# A minibinder against a Dictyostelium phosphatase domain

The target was the tyrosine-protein phosphatase domain of the probable rhodanese domain-containing dual specificity protein phosphatase from *Dictyostelium discoideum*.

Target sequence: YPSEIIKDFLYLGGAENAGNRQQLINLKITHLVNMAGELDDVYPHLYKYYRANLDDRPKANIYEHFEPVIQFINDCKKQGGRVLIHCAMGISRSTTVVLAYLMKEDHMTYSDAFTFCKQKRSCINPNFGFVKQLKDYQQHLTL

Starting binder sequence: SPRESLEEEFRRARRRLLQLARALYENGPEMSDEEYERLKRRIRAASRRLYFLEELLERAERQ

Predicted complex (target, then binder):
């Protein structure tokens, strides 16, 4: 099963979670965020999807997705829905946008968001380029 | 049984997908662009196979 980051609302996982219809039904998922360029949206007629075609490499521009993904997550919340945020492994790309969400919407620093998320999913480890982009986003939010 | 064989194929496909995805994560920063694109294509194929087998298992359970 994917990790529950925010109770009854926000889940973080990988490809095996996103393609497991029974898990999606059991968690009452209504929205998916697919951050992996190498993965299809599996059930495009059953769920609402946000899709980013991103590589898990330091040079990939994940920053440009922060605000659109956060808006998509907030739209899900407004509708009383539940969202799965995923990439292939749930370690780097999907984790990065979850951290951005926590920073923006819960007013956490990068360090606080990482500590909070790590307690719920111990494997998280965004690549160094994504960490830099999160710190740039932190500065944007405080300025 | 045909169902047990299908379940074994599913488990193998899941292991393959996870192995390839871990390689992309662990080795991706050091790969050439060509190697990275090749691994992405293998992951896409492996994920499509896994999802296809999941659908077959669901149909077999309904029968």
């Amino acid at each position: 099963y994917p990790s529950e980051i925010i109770k009854d609302f926000l889940y973080l996982g990988g490809a095996e979670n996103a393609g497991n219809r029974q898990q999606l039904i059991n968690l009452k998922i209504t929205h998916l965020v697919n951050m992996a360029g190498e993965l299809d949206d599996v059930y495009p007629h059953l769920y609402k999807y946000y899709r980013a075609n991103l590589d898990d490499r330091p040079k990939a521009n994940i920053y440009e997705h922060f605000e659109p993904v956060i808006q998509f997550i907030n739209d899900c919340k407004k509708q009383g829905g539940r969202v799965l945020i995923h990439c292939a492994m749930g370690i780097s790309r999907s984790t990065t946008v979850v951290l951005a969400y926590l920073m923006k919407e819960d007013h956490m620093t990068y360090s606080d968001a990482f500590t909070f998320c790590k307690q719920k999913r111990s494997c998280i480890n965004p690549n160094f380029g994504f960490v830099k982009q999160l710190k740039d986003y932190q500065q944007h939010l405080t300025l | 049984s045909p169902r047990e064989s299908l379940e074994e194929e599913f488990r193998r496909a899941r292991r393959r997908l996870l192995q390839l995805a871990r390689a992309l994560y662990e080795n991706g920063p050091e790969m050439s662009d060509e190697e990275y694109e090749r691994l992405k294509r293998r992951i896409r194929a492996a994920s499509r196979r896994l999802y296809f087998l999941e659908e077959l298992l669901e149909r077999a359970e309904r029968q």

All the structures were predicted by computer, and every outcome was calculated from the modelled interface rather than measured.

## Binder position 25 and the target's Asp56

The first design made the substitution Y25H in the binder's first helix, and predicted affinity was higher. Tyr25 had rested against the target's Ile91 and Ser92 and hydrogen-bonded to both the side chain and backbone of Asn125. Histidine kept the Ile91 contact and the backbone bond, gave up the others, and found a hydrogen bond to the target's Asp56. A compact ring able to donate to a carboxylate probably suited this spot better. His25 was carried forward.

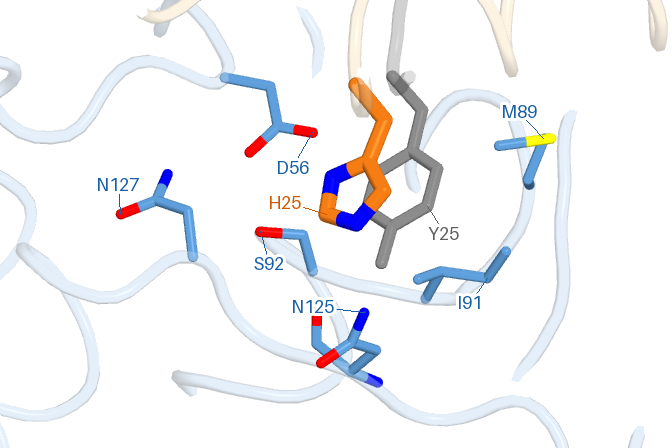
Y25H, with the old side chain in gray, the new one in orange, and target residues including Asp56, Ile91 and Asn125 in blue. Throughout, dashed lines are the polar contacts of just the one model drawn; the description keeps to bonds found in a majority of the models.

Pairing the reversal H25Y with Y51W, in the second helix, reduced predicted binding. Tyr25 recovered its original contacts at the cost of the bond to the target's Asp56, while Trp51 stayed on the target's Gly19 and Val42 but left Ala15. Given the previous result, the reversal was a likely cause, though the tryptophan's share could not be separated. Neither was kept.

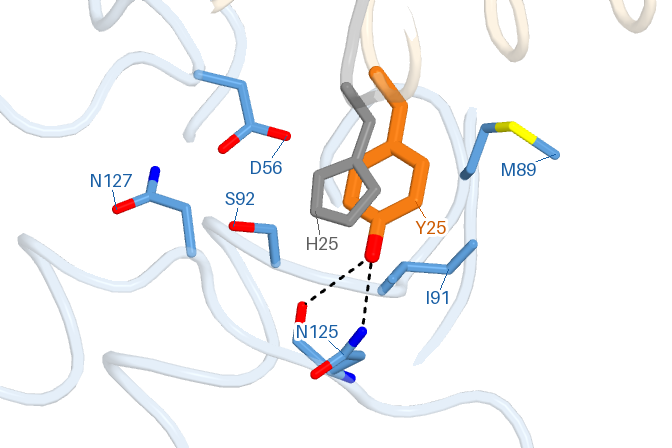
H25Y among the target's Asp56, Ile91, Ser92 and Asn125.

## The helix faces over Glu38, Met89 and Arg57

With I43W, midway along the second helix, predicted affinity was far lower. Ile43 had sat against the target's Glu38, and the tryptophan design gave no reliable bound arrangement. The bulky indole may simply not have fitted, but there were no trustworthy new contacts to confirm that. Ile43 stayed.

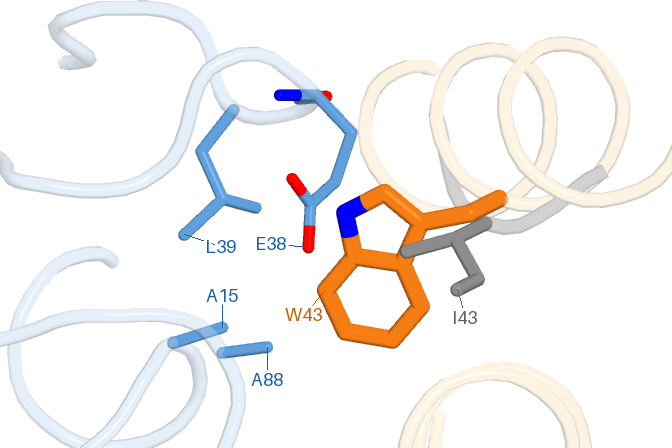
I43W beside the target's Ala15, Glu38, Leu39 and Ala88.

A21V, in the first helix, was predicted to be very harmful. Ala21 had touched the target's Met89, and valine reached Ala88 as well, but the whole binder shifted. Binder Arg14, Leu17 and Leu18 picked up contacts with the target's Gly19, Leu39 and Ala15, respectively, while His25, Gly28 and Pro29 lost their interactions with Asp56, Arg57 and Pro58. Even this little extra bulk seemed to lever the helix away from that target loop, and alanine was retained.

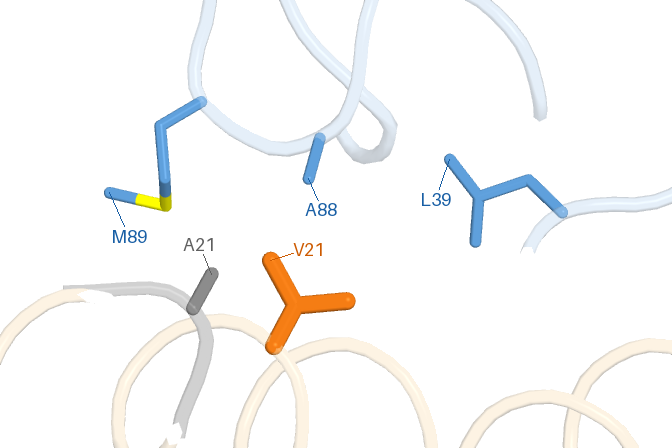
A21V with the target's Leu39, Ala88 and Met89.

The next design combined R22W and Y36K, one in each helix, and underperformed badly in silico. Arg22 had leaned on the target's Met89, and Tyr36 had lain against Asp55 and Arg57 while hydrogen-bonding to the backbone of Asp56. Afterwards the binder could not be placed with any certainty. Trading a ring for a positive charge beside the target's Arg57 was one plausible cause, and bulk at binder position 22 another. Both were dropped.

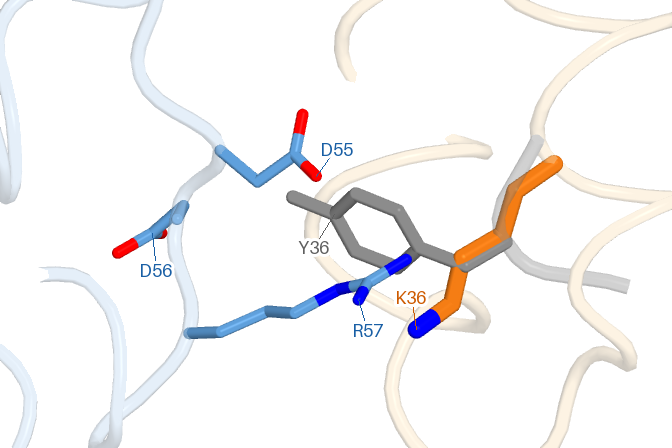
Y36K next to the target's Asp55, Asp56 and Arg57.

## The edge around Asn20 and Arg21

E54V, late in the second helix, had a negative predicted effect. Glu54 had lain against the target's Asn20, whereas valine only grazed Gly19 and Asn20. A short, branched hydrophobic side chain was probably a poor partner for this polar edge. Binder Arg62 no longer sat near the like charge of the target's Arg21, but any relief was insufficient, and the Y25H design remained the best design so far.

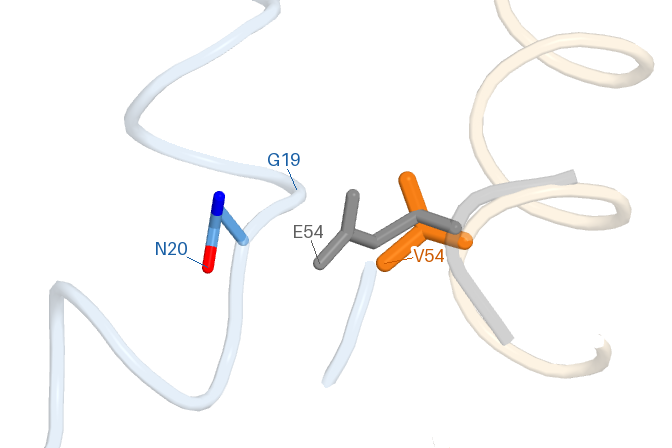
E54V opposite the target's Gly19 and Asn20.

D33Y and E58W, at opposite ends of the second helix, together left predicted binding essentially unchanged. Asp33 had formed salt bridges with the target's Arg57 and Lys59, and tyrosine merely brushed Arg57. Meanwhile Trp58 spread across the target's Arg21, Gln22 and Ile25, where glutamate had met only Arg21, and binder Arg62 exchanged its closeness to Arg21 for a hydrogen bond to Gln22. A gain at one end may have offset a loss at the other. The pair was not adopted.

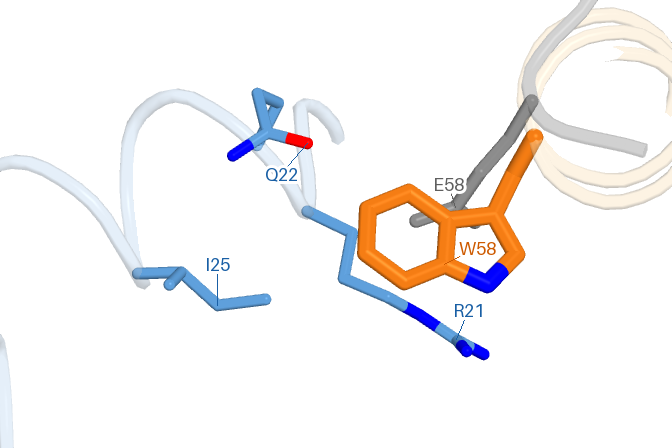
E58W with the target's Arg21, Gln22 and Ile25.

## The acidic patch at Glu38

R44K, in the middle of the second helix, was predicted to be harmless, though no help. Lysine kept the contact with the target's Glu38 but lost arginine's hydrogen bond to the backbone of Gly37. That bond therefore looked dispensable, at least while a long, positive side chain remained. Arg44 was left in place.

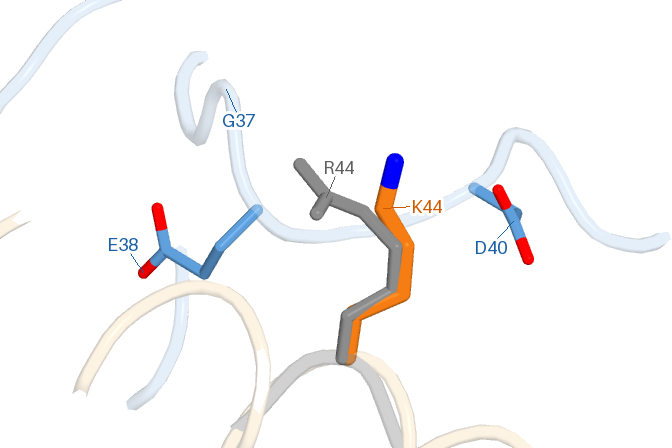
R44K near the target's Gly37, Glu38 and Asp40.

When R44E was combined with L24F in the first helix, predicted binding was sharply reduced. Leu24 had made only glancing contact with the target's Glu38, Asp56 and Arg93, and phenylalanine settled against Glu38. Glu44 also touched Glu38 and, like lysine, lacked the Gly37 bond. Since losing that bond had been tolerated, likelier explanations were a negative charge facing an acidic patch, crowding by the new ring, or both. Neither substitution survived.

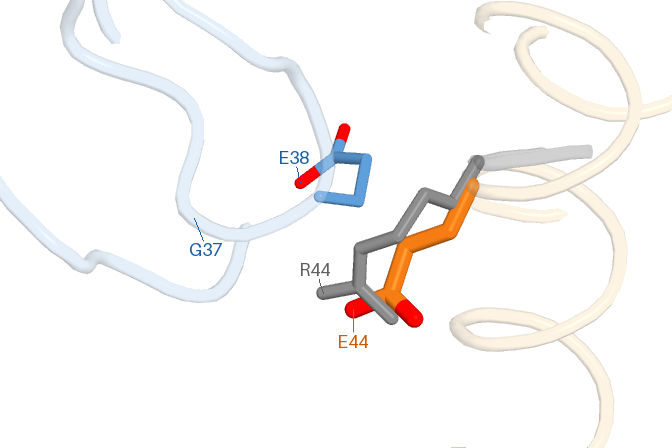
R44E alongside the target's Gly37 and Glu38.

## The surface from Ala15 to Val42

A design carrying F10Y in the first helix and L50M in the second outperformed the best design so far in silico. Phe10 had made no consistent contact, and tyrosine just reached the target's Glu16. Leu50 had rested on Glu16, and the longer, more flexible methionine covered Ala15 too. Binder Arg62 also lost its proximity to the target's Arg21. Fuller coverage of this target helix could explain the gain, though neither substitution was tested alone. Both joined His25 as the basis for subsequent designs.

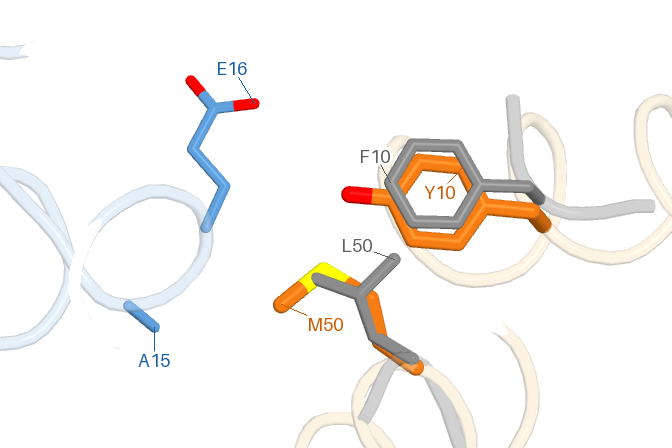
L50M and F10Y with the target's Ala15 and Glu16.

Predicted affinity was lower with R22L in the first helix and S47W in the second. Ser47 had scarcely reached the target's Glu38 and Leu39; tryptophan lay across Ala15, Ala18, Gly19, Leu39, Asp40 and Val42 and bonded to the Asp40 backbone. Leu22, however, only skimmed Met89, where arginine had rested, and Ile91. Binder Leu18 gained contact with the target's Glu16, but His25 lost its bond to Asn125, Arg48 its packing against Asp40, and Met50 its contact with Ala15. The new contacts apparently did not repay those losses, and the pair was discarded.

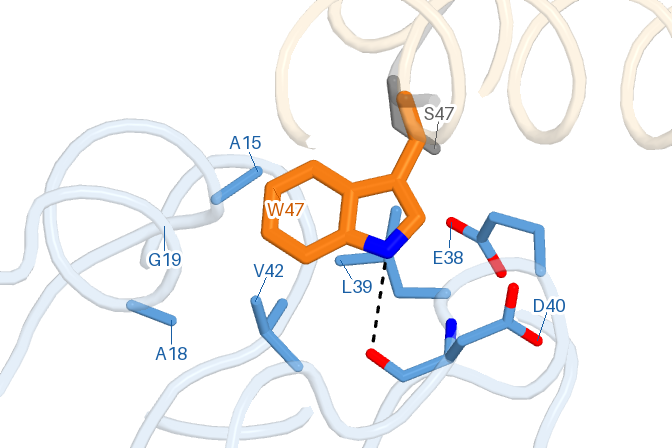
S47W amid the target's Ala15, Gly19, Leu39, Asp40 and Val42.

## The loop from Asp55 to Lys59

G28Q, near the end of the first helix, and Y36E, early in the second, had a strongly negative predicted effect. The Gly28 backbone had hydrogen-bonded to the target's Arg57, but glutamine held no lasting contact. Glu36 made a salt bridge to Arg57, yet lost tyrosine's bond to the Asp56 backbone and put a negative charge beside Asp55.

Nearby, binder Pro29, Met31 and Asp33 lost their links to the target's Pro58, Arg57 and Lys59, respectively, and new packing by binder His25, Lys40 and Glu58 did not compensate. Either substitution could have disturbed the fit of the binder's turn against this loop, and neither was kept.

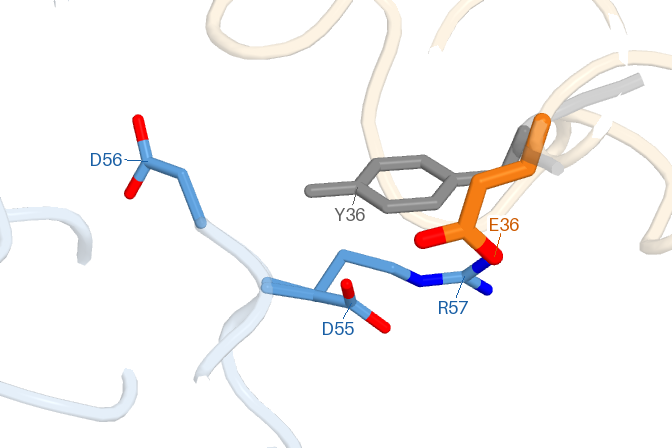
Y36E facing the target's Asp55, Asp56 and Arg57.

## The binder's C-terminal stretch

On its own, Y51W was predicted to be neutral. Tryptophan preserved tyrosine's contacts with the target's Ala15, Gly19 and Val42, adding Leu39 and a hydrogen bond to the Ala15 backbone, while binder Arg48 stopped packing against the target's Asp40. The site seemed to accept either aromatic ring, which supported H25Y as the trouble in the earlier pairing, although the background now differed. Tyr51 stayed.

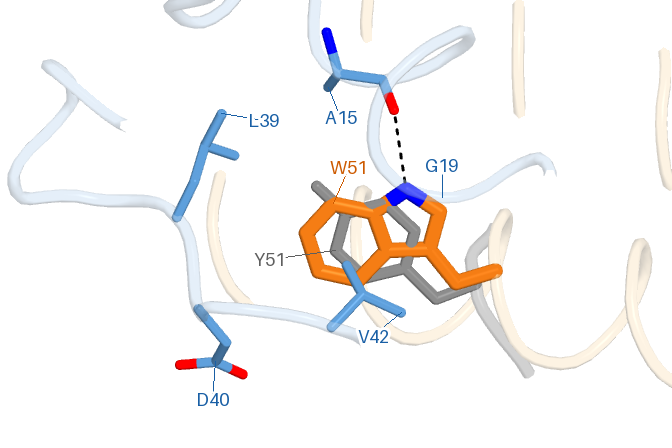
Y51W with the target's Ala15, Gly19, Leu39, Asp40 and Val42.

R62A, at the binder's penultimate residue, made no real difference to predicted affinity. Neither arginine nor alanine engaged the target consistently in this background, which probably explained the indifference. Binder Arg48 again lost its packing against the target's Asp40 at no evident cost. The substitution was not taken up.

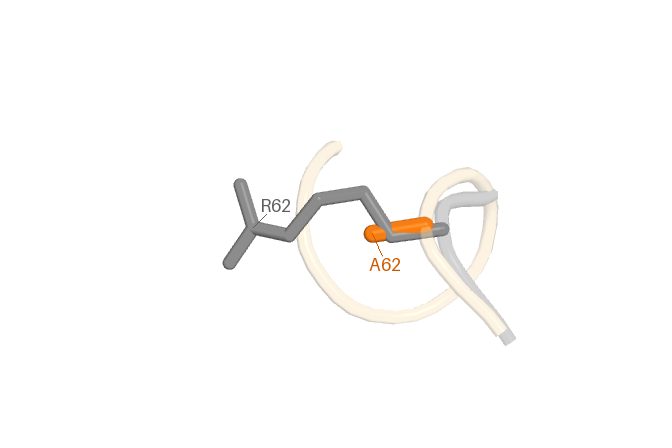
R62A, with no target residue close enough to be drawn.

Predicted binding was also about the same after E54N and E58Q. Asn54 replaced glutamate's contact with the target's Asn20 by a hydrogen bond to the Gly19 backbone, and position 58 swapped a faint contact with Arg21 for equally faint ones with Asn20 and Gln22. Set beside the valine result, this suggested that position 54 needed a polar group able to engage the target more than it needed a charge. Both glutamates were retained.

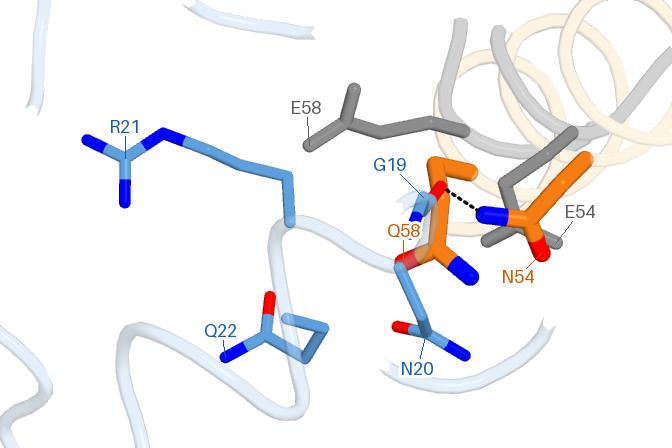
E54N and E58Q near the target's Gly19, Asn20, Arg21 and Gln22.

The E61I design performed on a par with the best design so far in silico. Position 61, near the tip of the second helix, had no regular partner on the target before or after, so the hydrophobic side chain presumably had nothing to bury itself against. Glu61 remained.

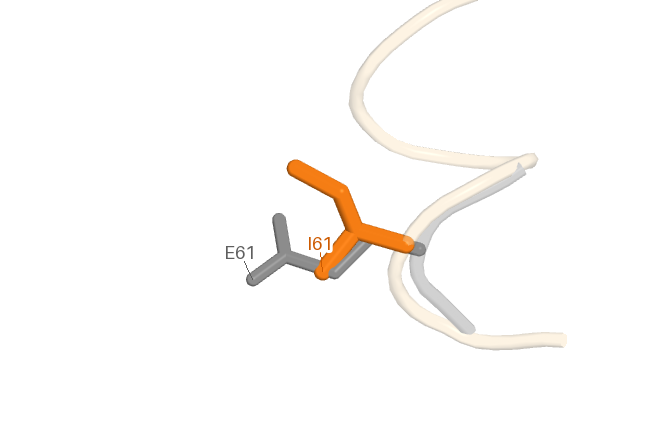
E61I, with no target residue near enough to appear.

With Y51M, predicted binding was greatly reduced. Tyrosine had spanned the target's Ala15, Gly19 and Val42, whereas methionine held only Val42. The binder's Met50 also lost the target's Ala15, and Arg48 its packing against Asp40. Because tryptophan had been tolerated, the important feature was probably a broad aromatic face lying against the small Ala15 and Gly19. Tyr51 was kept.

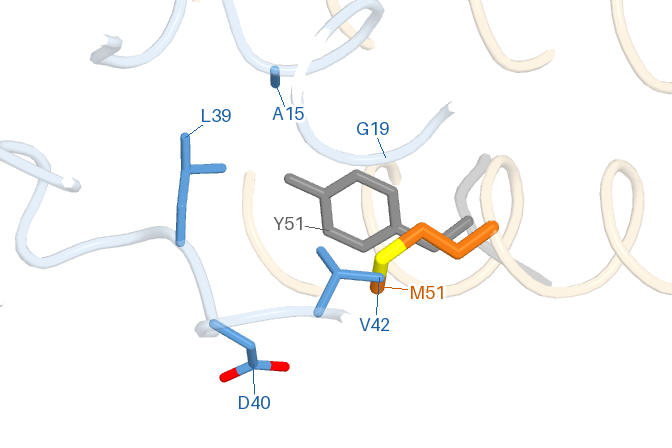
Y51M beside target residues including Ala15, Gly19 and Val42.

## The whole interface

The best design overall carried F10Y, Y25H and L50M. Its predicted affinity was far higher than that of the starting binder, and its interface was modelled with confidence.

Final binder sequence: SPRESLEEEYRRARRRLLQLARALHENGPEMSDEEYERLKRRIRAASRRMYFLEELLERAERQ

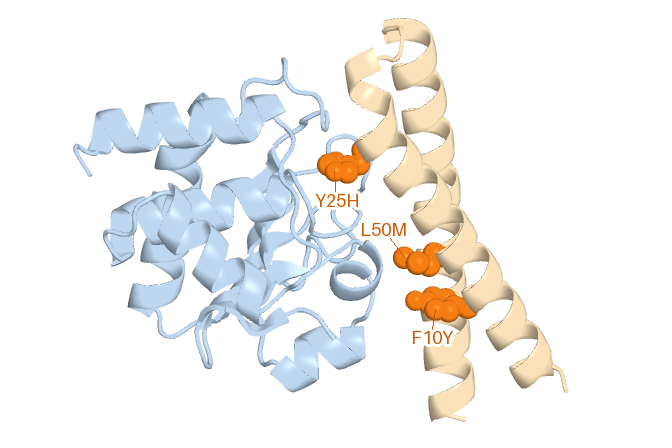
The final complex, with the target in pale blue, the binder in pale orange and the side chains that differ from the start as orange spheres.

The predictions favored a binder that held closely to the target's loop from Asp55 to Lys59. That meant histidine at binder position 25 to link Asp56 with Asn125, an undisturbed Gly28, Pro29 and Met31 against Arg57 and Pro58, and tyrosine at 36. Both designs with a charged residue at 36 fared much worse, though each carried another substitution. Binder Asp33 complemented the loop's positive charges but was replaceable in one paired design.

In the centre, the models favored alanine at binder position 21 against the target's Met89, isoleucine rather than tryptophan at 43, and arginine or lysine at 44 beside Glu38. Binder Arg14, Lys40 and Arg48 formed salt bridges with the target's Glu16, Asp55 and Asp40, but were never varied. Around the target's Ala15 to Asn20, the preference was for an aromatic ring at binder position 51, Met50 together with Tyr10, and a polar residue at 54. Positions 58, 61 and 62 tolerated the changes tried.

The predictions argued against extra bulk at 21 or 43, loss of the ring at 51, valine at 54 and, less certainly, acidic side chains facing the target's Glu38 or Asp55. They also gave no reward for new contacts that came at the expense of the hydrogen bonds made by His25 and the binder's turn.